The target was the ribonuclease P protein component from Eubacteriales.

Target sequence: MKVLDVLKKNKDYGRVCRRGKSVADRHIVMYFLDNNLGRCRYGFAVSRKIRSAVRRNRARRLLREACRLNKEKFPEGYDFVFMARRDMTDLKCQQVEESILKLLKRAEINRS

Starting binder, a nanobody (VHH), numbered sequentially along the chain: QVQLQESGGGLVQAGGSLRLSCTASGRTSSLLAMGWFRQAPGKEREFVATVMLIAGITDYADSVKGRFTISRDNAKNTVYLQMNSLKPEDTAVYYCAARLLPEGVVVGNYDYWGQGTQVTVSS

A model of the two together, with the target as the first chain:
């Protein structure tokens, strides 16, 4: 069973979003920042335009699951924050996975 | 293209308060983040506070935590910096900065900067 190392502190989210590079498509913003840990950590955030608690929780779960299922495709040594944009709430898990993988490729940090 | 206009700077006694504002105009529909940086004479520009506009994530420099608060007007592309318990060390030119959504490209820095507003804290 694949397990993600999740960012828990608001300070870590703020640092990654402030200092990290970013890339986006219409569904997701991905922030990423080199760390000195030799492993990846993952943060998940949701647009303020998604107001329903149920929809916000679903968006967060979709992001987390898409990362978990594709953990081997991430480079080591990065902190990530994935932010769900408004348009993401209607996507299926596979569409979220495809978006994340394309963002990794655009950032030139994907594992081949 | 985005233009940033700061206001609210001035002279205040130590222990006092000021509220800075920054309004973004132009192509503001794709703003990702707005924030404040400052530069004191003879020093490098330093981070003060930022807010990620999509998710509302905030971040602060350690030197201002508990004294400064960044907020935004829900109806406008305006952010505020409430500065309380001001110290002479807070004297600087304060710059508003903004990042756009990086649709299709990787972006690492703030793209737009205001002209700055002077804050002077007298002892």

All structures and outcomes below were computed, and none was tested in the laboratory.

The G56R+R99L variant of the starting binder showed far poorer predicted binding. In CDR3, R99 had formed hydrogen bonds with target S22 and with the backbone of target C17 and G20, while G56 in CDR2 had only grazed target R48. The variant could not be placed reliably on the target. Leucine has no side-chain hydrogen-bond donor, and an arginine at 56 might be repelled by target R48. Either could have contributed, and the starting binder remained the parent sequence.

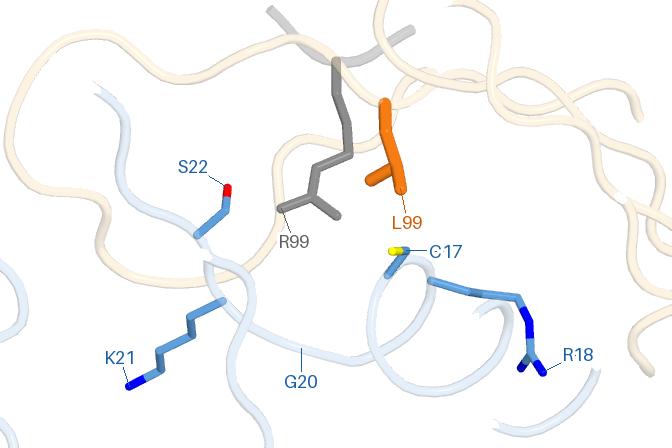
Binder substitution R99L beside target C17, R18, G20, K21 and S22, with the old side chain in gray, the new one in orange and target residues in blue. These views use one predicted model apiece and draw its polar contacts as dashes; some don't hold up in repeat predictions, and the text doesn't count them.

For E103R, the computed result was tighter binding to the target. Neither glutamate nor arginine at this CDR3 position made a persistent contact. Elsewhere, binder I57 came to rest against target C17, binder D59 against target R18 and binder L101 against target A24, while the salt bridge between binder D62 and target K11 disappeared. The benefit may therefore have been indirect, arising from a small change in how the binder sat. E103R was incorporated into the parent sequence.

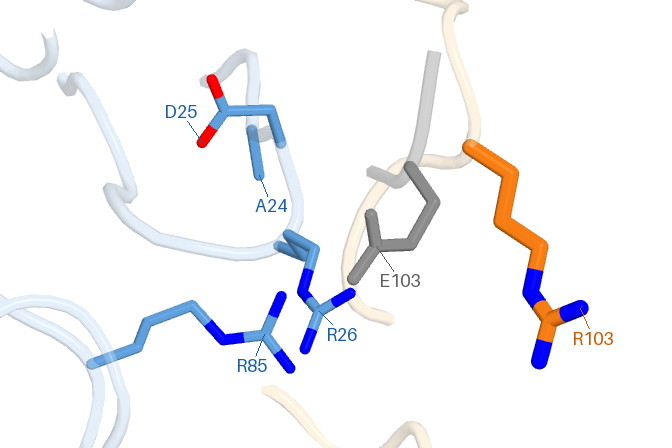
Binder substitution E103R, shown with target A24, D25, R26 and R85.

The notable point about L32I was that it greatly weakened the predicted interaction. L32, in CDR1, had lain against the ring of target Y31, and with isoleucine no dependable complex was obtained. The two side chains are equally large and similarly hydrophobic, but isoleucine branches closer to the backbone. This suggested that the position was sensitive to shape, whether for the fit against the target or for the conformation of the loop. Leucine was retained.

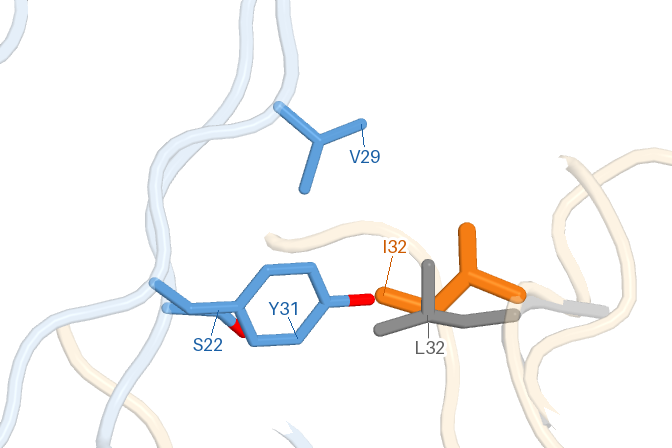
Binder substitution L32I near target S22, V29 and Y31.

Introducing G56T into the binder raised its predicted affinity. The glycine had been in marginal contact with target R48, and the threonine had no lasting target contact. Nearby, binder L53 gained a hydrogen bond to target R48 involving the backbone, while binder L101 lost its contact with target A24. Threonine restricts the backbone more than glycine and may have adjusted CDR2 in this setting. G56T joined E103R in the parent sequence.

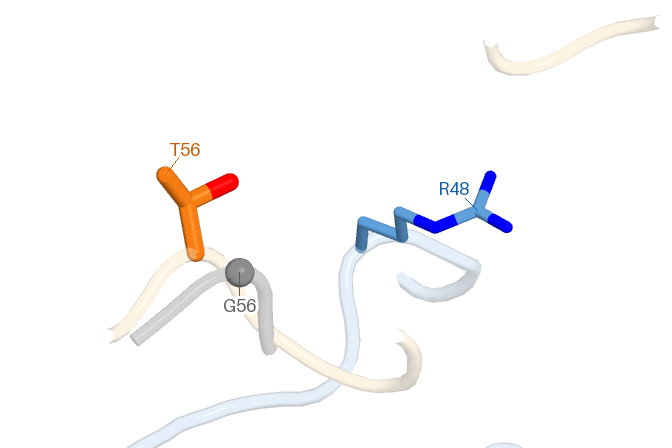
Binder substitution G56T beside target R48.

The I54L+A55G design showed much poorer binding in the prediction. In CDR2, I54 had fitted against target S47 and M83 and shared a backbone-to-backbone hydrogen bond with target R48, while A55 had also rested on M83. L54 kept the R48 bond and the M83 contact and made a backbone hydrogen bond with S47, but G55 only brushed target V46, R48 and M83. Binder I57 also lost its packing with target C17, binder D59 its packing with target R18, and binder L53 its bond to R48. Removing the alanine methyl group plausibly loosened a hydrophobic patch, although the leucine could have shared responsibility. Neither substitution was kept.

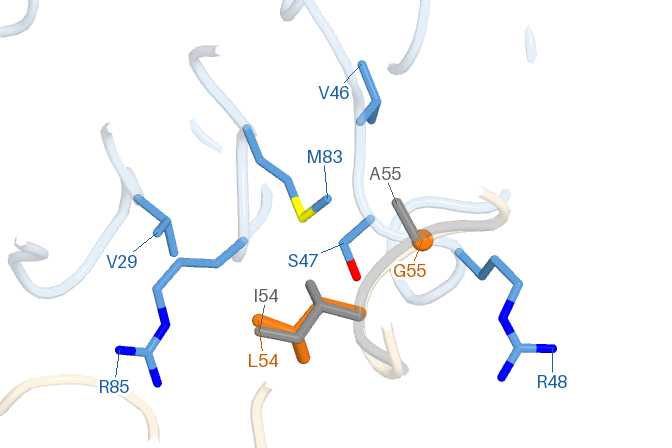
Binder substitutions I54L and A55G among target V29, V46, S47, R48, M83 and R85.

Weaker binding to the target was computed for L53Y+V106P. In CDR2, Y53 lacked the bond that L53 had made with target R48. In CDR3, V106 had shared a backbone hydrogen bond with S22 on a target strand. P106 instead lay against target K21, V23, F32 and A107, the S22 bond passed to binder V107, and binder V105 lost its contacts with K21 and A107. Proline has no backbone amide hydrogen and may have pushed the loop into a different register, but its effect could not be separated from that of the tyrosine. The parent sequence was unchanged.

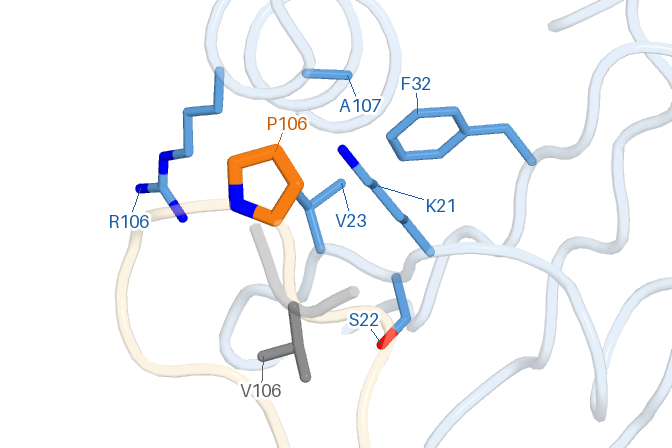
Binder substitution V106P with target K21, S22, V23, F32, R106 and A107.

The main finding for V105R was that it left the predicted interaction about the same. The CDR3 valine had nestled against target K21, V23 and A107, whereas the arginine only skimmed target S22 and V23. Binder V106 took over the contacts with K21 and A107, and binder V107 took over the backbone bond to S22. The run of adjacent valines thus appeared able to slide and compensate. The substitution was not adopted.

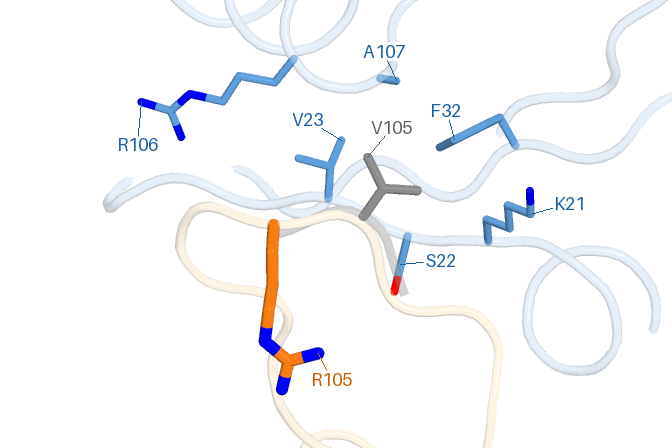
Binder substitution V105R with target K21, S22, V23, F32, R106 and A107.

Placing M52N in the binder increased its expected affinity. The CDR2 methionine had made nonpolar contact with target C17 and Y31. The shorter asparagine formed a hydrogen bond with Y31 and lay against target M83. Binder R99 also gained a bond to the backbone of target G20, and binder V106 met target K21 and F32, while binder L53 lost its bond to target R48 and binder V105 its contacts with target K21 and A107. A small amide probably suited this site because it could offer the tyrosine a polar partner while fitting beside M83. M52N was added to the parent sequence.

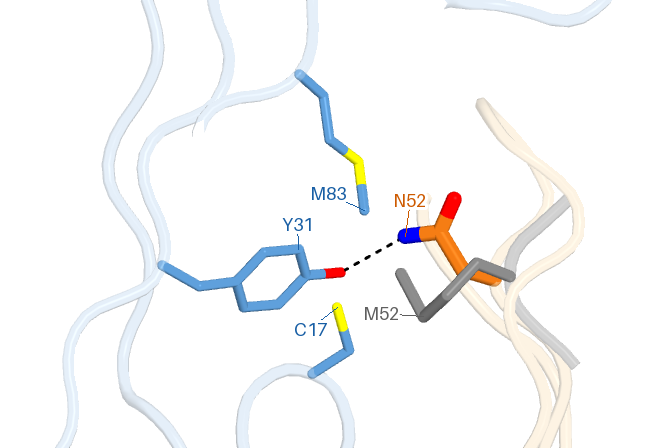
Binder substitution M52N among target C17, Y31 and M83.

The T50E+L53Y variant showed markedly poorer modelled binding. Like the threonine before it in CDR2, E50 lay against target R18, but it formed no salt bridge despite the opposite charge. Y53 lost the faint contact that leucine had with target R48. Binder R99 lost its bonds to the backbone of target C17 and G20, and binder V106 left target F32. An unpaired carboxylate at an interface can be costly, but L53Y had now appeared in two unfavorable designs and was also a possible cause. Both substitutions were discarded.

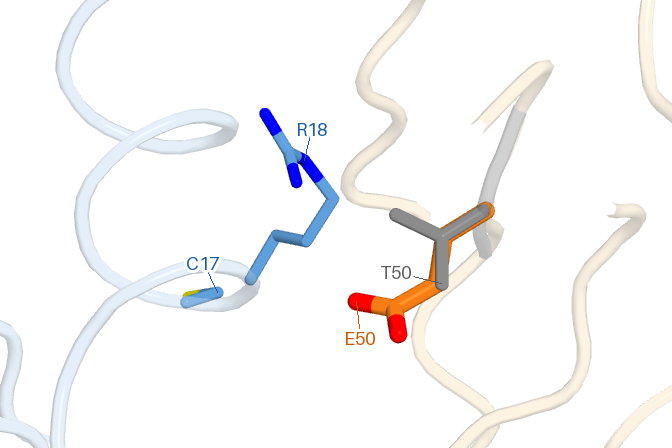
Binder substitution T50E beside target C17 and R18.

The calculation for I54L+A55P gave much weaker binding. L54 still touched target M83, but lost the contact with target S47 and the backbone bond with target R48, making a backbone hydrogen bond with target Y31 instead. P55 reached target C17, Y31 and A45 as well as M83, and binder T56 bonded to R48. Meanwhile, binder N52 lost its contact with M83 and binder I57 its contact with C17. The broader contacts of proline appeared to come with a rearranged CDR2, although I54L was again present and neither substitution could be singled out. I54 and A55 were retained.

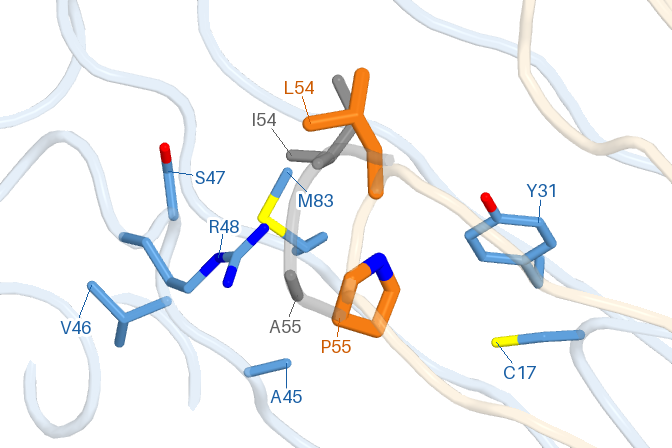
Binder substitutions I54L and A55P among target C17, Y31, A45, V46, S47, R48 and M83.

The key observation for G108V was that the predicted interaction stayed essentially as it was. The CDR3 glycine had scarcely reached target K21, and valine made fuller contact with it. Added nonpolar contact with a flexible lysine was apparently worth little here, and the parent sequence kept glycine.

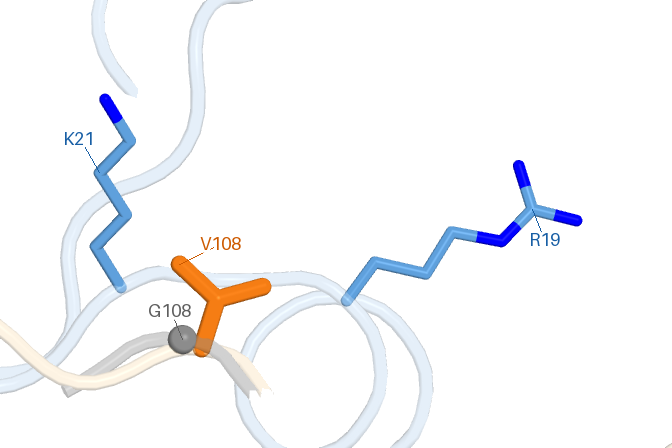
Binder substitution G108V near target R19 and K21.

With D59Y introduced, the binder kept roughly the same predicted affinity. In CDR2, D59 had lain against G14 and R18 of a target helix and formed a salt bridge with R18. Tyrosine gave up the salt bridge but covered target G14, R15 and R18, while binder R99 lost a bond to the R18 backbone. The broad aromatic ring may have made up for the missing charge pair. The substitution was not carried forward.

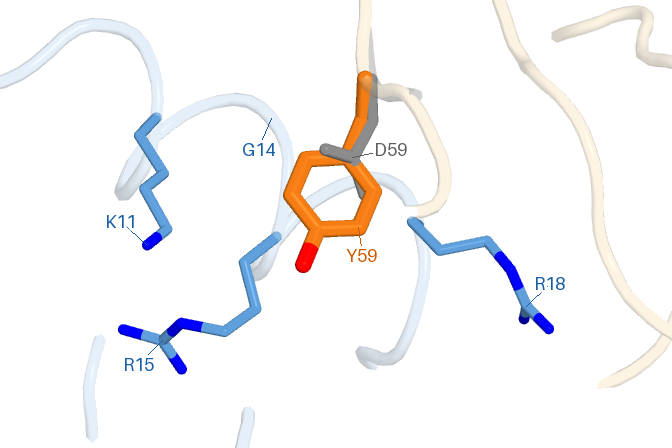
Binder substitution D59Y with target K11, G14, R15 and R18.

The V105R variant, now made in the parent sequence containing N52, showed practically unchanged predicted binding. In this background the valine only grazed target S22 and V23, and arginine did the same. Binder L53 regained its bond to target R48 without evident benefit. As before, the binder did not seem to depend on the side chain at 105, and valine stayed.

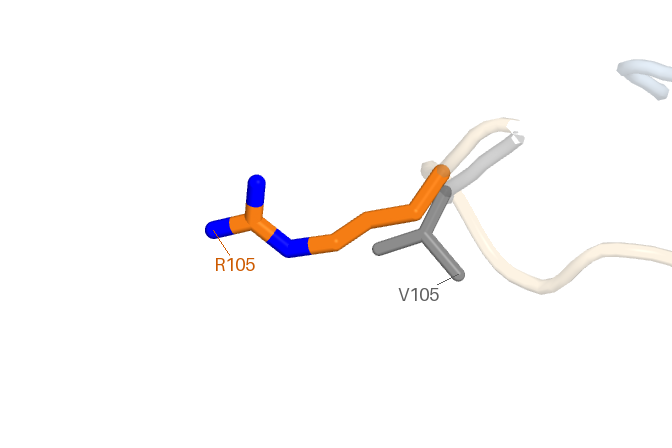
Binder substitution V105R, with no target residue near enough to be drawn.

Computed binding for R99Y was far weaker. R99 had been donating hydrogen bonds to the backbone of target C17, R18 and G20, at the end of a helix, where exposed carbonyl groups welcome a positive side chain. The tyrosine variant yielded no trustworthy binding arrangement. A rigid, neutral ring was probably a poor replacement for a flexible cation, consistent with the earlier design containing R99L. The parent sequence kept arginine.

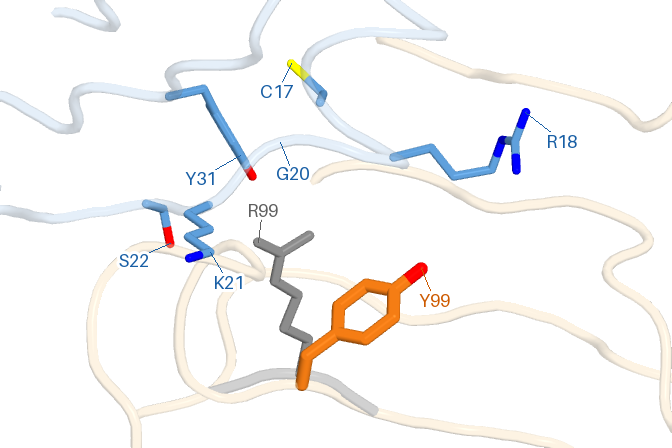
Binder substitution R99Y, overlaid on the earlier design's pose, with target C17, R18, G20, K21, S22 and Y31.

The central result for T56G+R99K was a stronger predicted interaction. The restored glycine at 56 brushed target R48 much as threonine had. K99 made no persistent target contact, so the arginine's bonds to the backbone of target C17, R18 and G20 proved dispensable in this design. The contacts did not explain the gain, and neither substitution could be credited alone. Unlike leucine and tyrosine, lysine preserved a long, positively charged side chain, which may have been the important feature at 99. Both substitutions entered the parent sequence, undoing G56T.

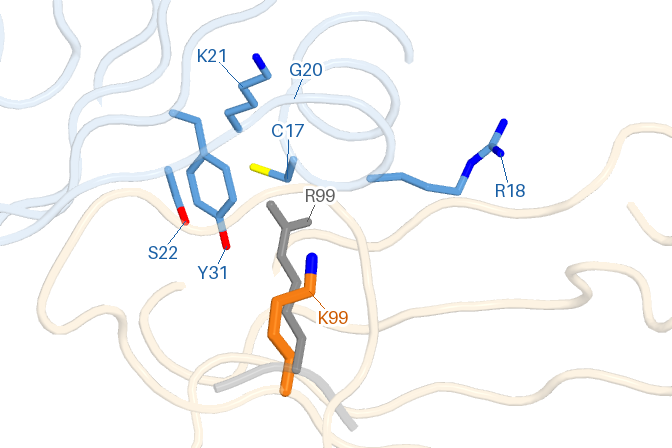
Binder substitution R99K with target C17, R18, G20, K21, S22 and Y31.

Introducing D59Q lowered the predicted affinity. Glutamine lay against target G14, R15 and R18 and replaced the aspartate's salt bridge to R18 with a hydrogen bond. Taken with D59Y, this suggested that the charge was useful and that a neutral amide, lacking the surface of an aromatic ring, could not make up for its loss. Aspartate was retained.

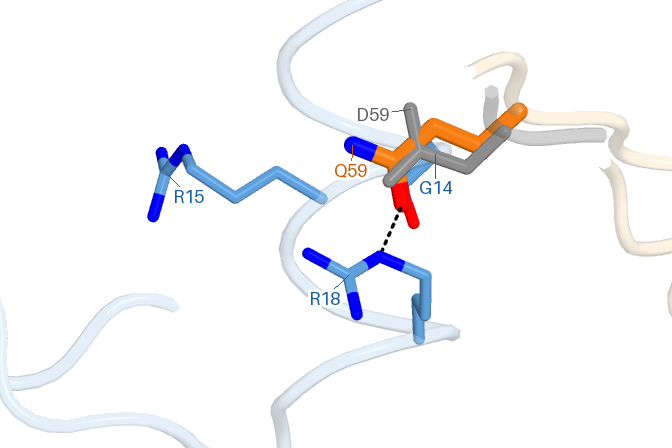
Binder substitution D59Q beside target G14, R15 and R18.

The A55H variant showed far poorer predicted binding. Histidine kept the alanine's contact with target M83 and also reached target A45, but binder N52 lost its contact with M83 and binder I57 its contact with target C17. The larger ring probably held neighboring CDR2 residues away from the surface. Together with the glycine and proline designs, this pointed to a site closely matched to alanine. The substitution was rejected.

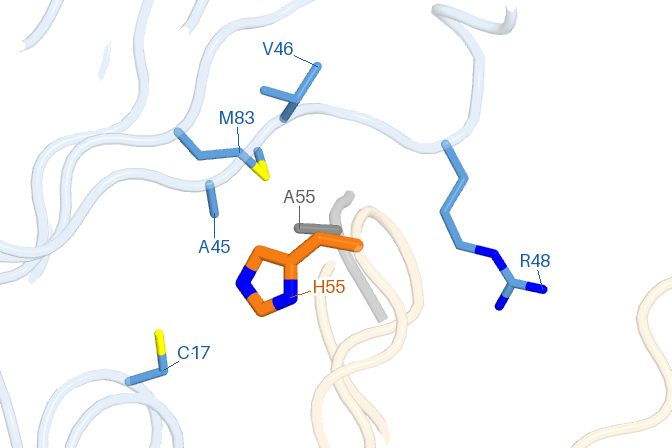
Binder substitution A55H among target C17, A45, V46, R48 and M83.

The best design overall was the one produced by T56G+R99K, which differed from the starting binder by M52N+R99K+E103R. Its interface was modelled with confidence, and its predicted binding was far better than at the start.

Final binder sequence: QVQLQESGGGLVQAGGSLRLSCTASGRTSSLLAMGWFRQAPGKEREFVATVNLIAGITDYADSVKGRFTISRDNAKNTVYLQMNSLKPEDTAVYYCAAKLLPRGVVVGNYDYWGQGTQVTVSS

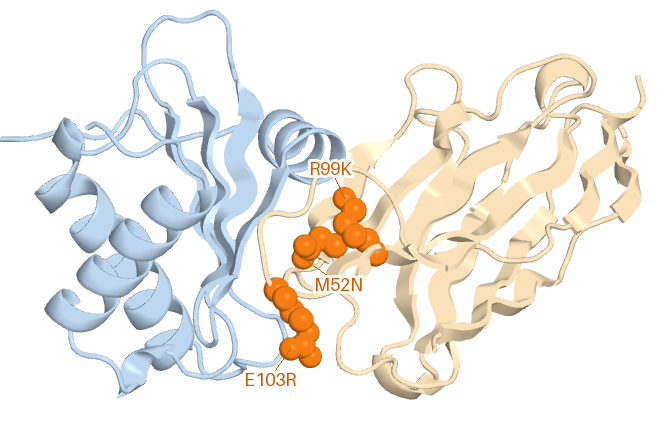
The whole final complex, with the target in pale blue, the binder in pale orange and the side chains that differ from the start as orange spheres.

Overall, the predictions favored a close-fitting CDR2 over target Y31 and M83. This meant a small hydrogen-bonding amide at binder position 52, alanine at 55, and isoleucine at 54, with its backbone bonded to target R48. Binder L32 also rested on Y31. Along the target helix, binder I57 covered Y13 and C17, and binder F47, T50 and D59 gathered around R18, with aspartate or tyrosine preferred to glutamine at 59. In CDR3, binder L101 met target R85, binder P102 lay along target S22 to A24, and the backbone of binder V106 paired with S22.

The predictions also favored a flexible, positive side chain at binder position 99 and arginine over glutamate at 103, although neither made a persistent contact in the final design. Positions 105 and 108 tolerated the substitutions tried. The changes to avoid were isoleucine at 32, a bulky ring at 55, and tyrosine at 99. G56R, R99L, I54L, A55G, A55P, L53Y, T50E and V106P were disfavored only as members of pairs, so their individual effects remained uncertain.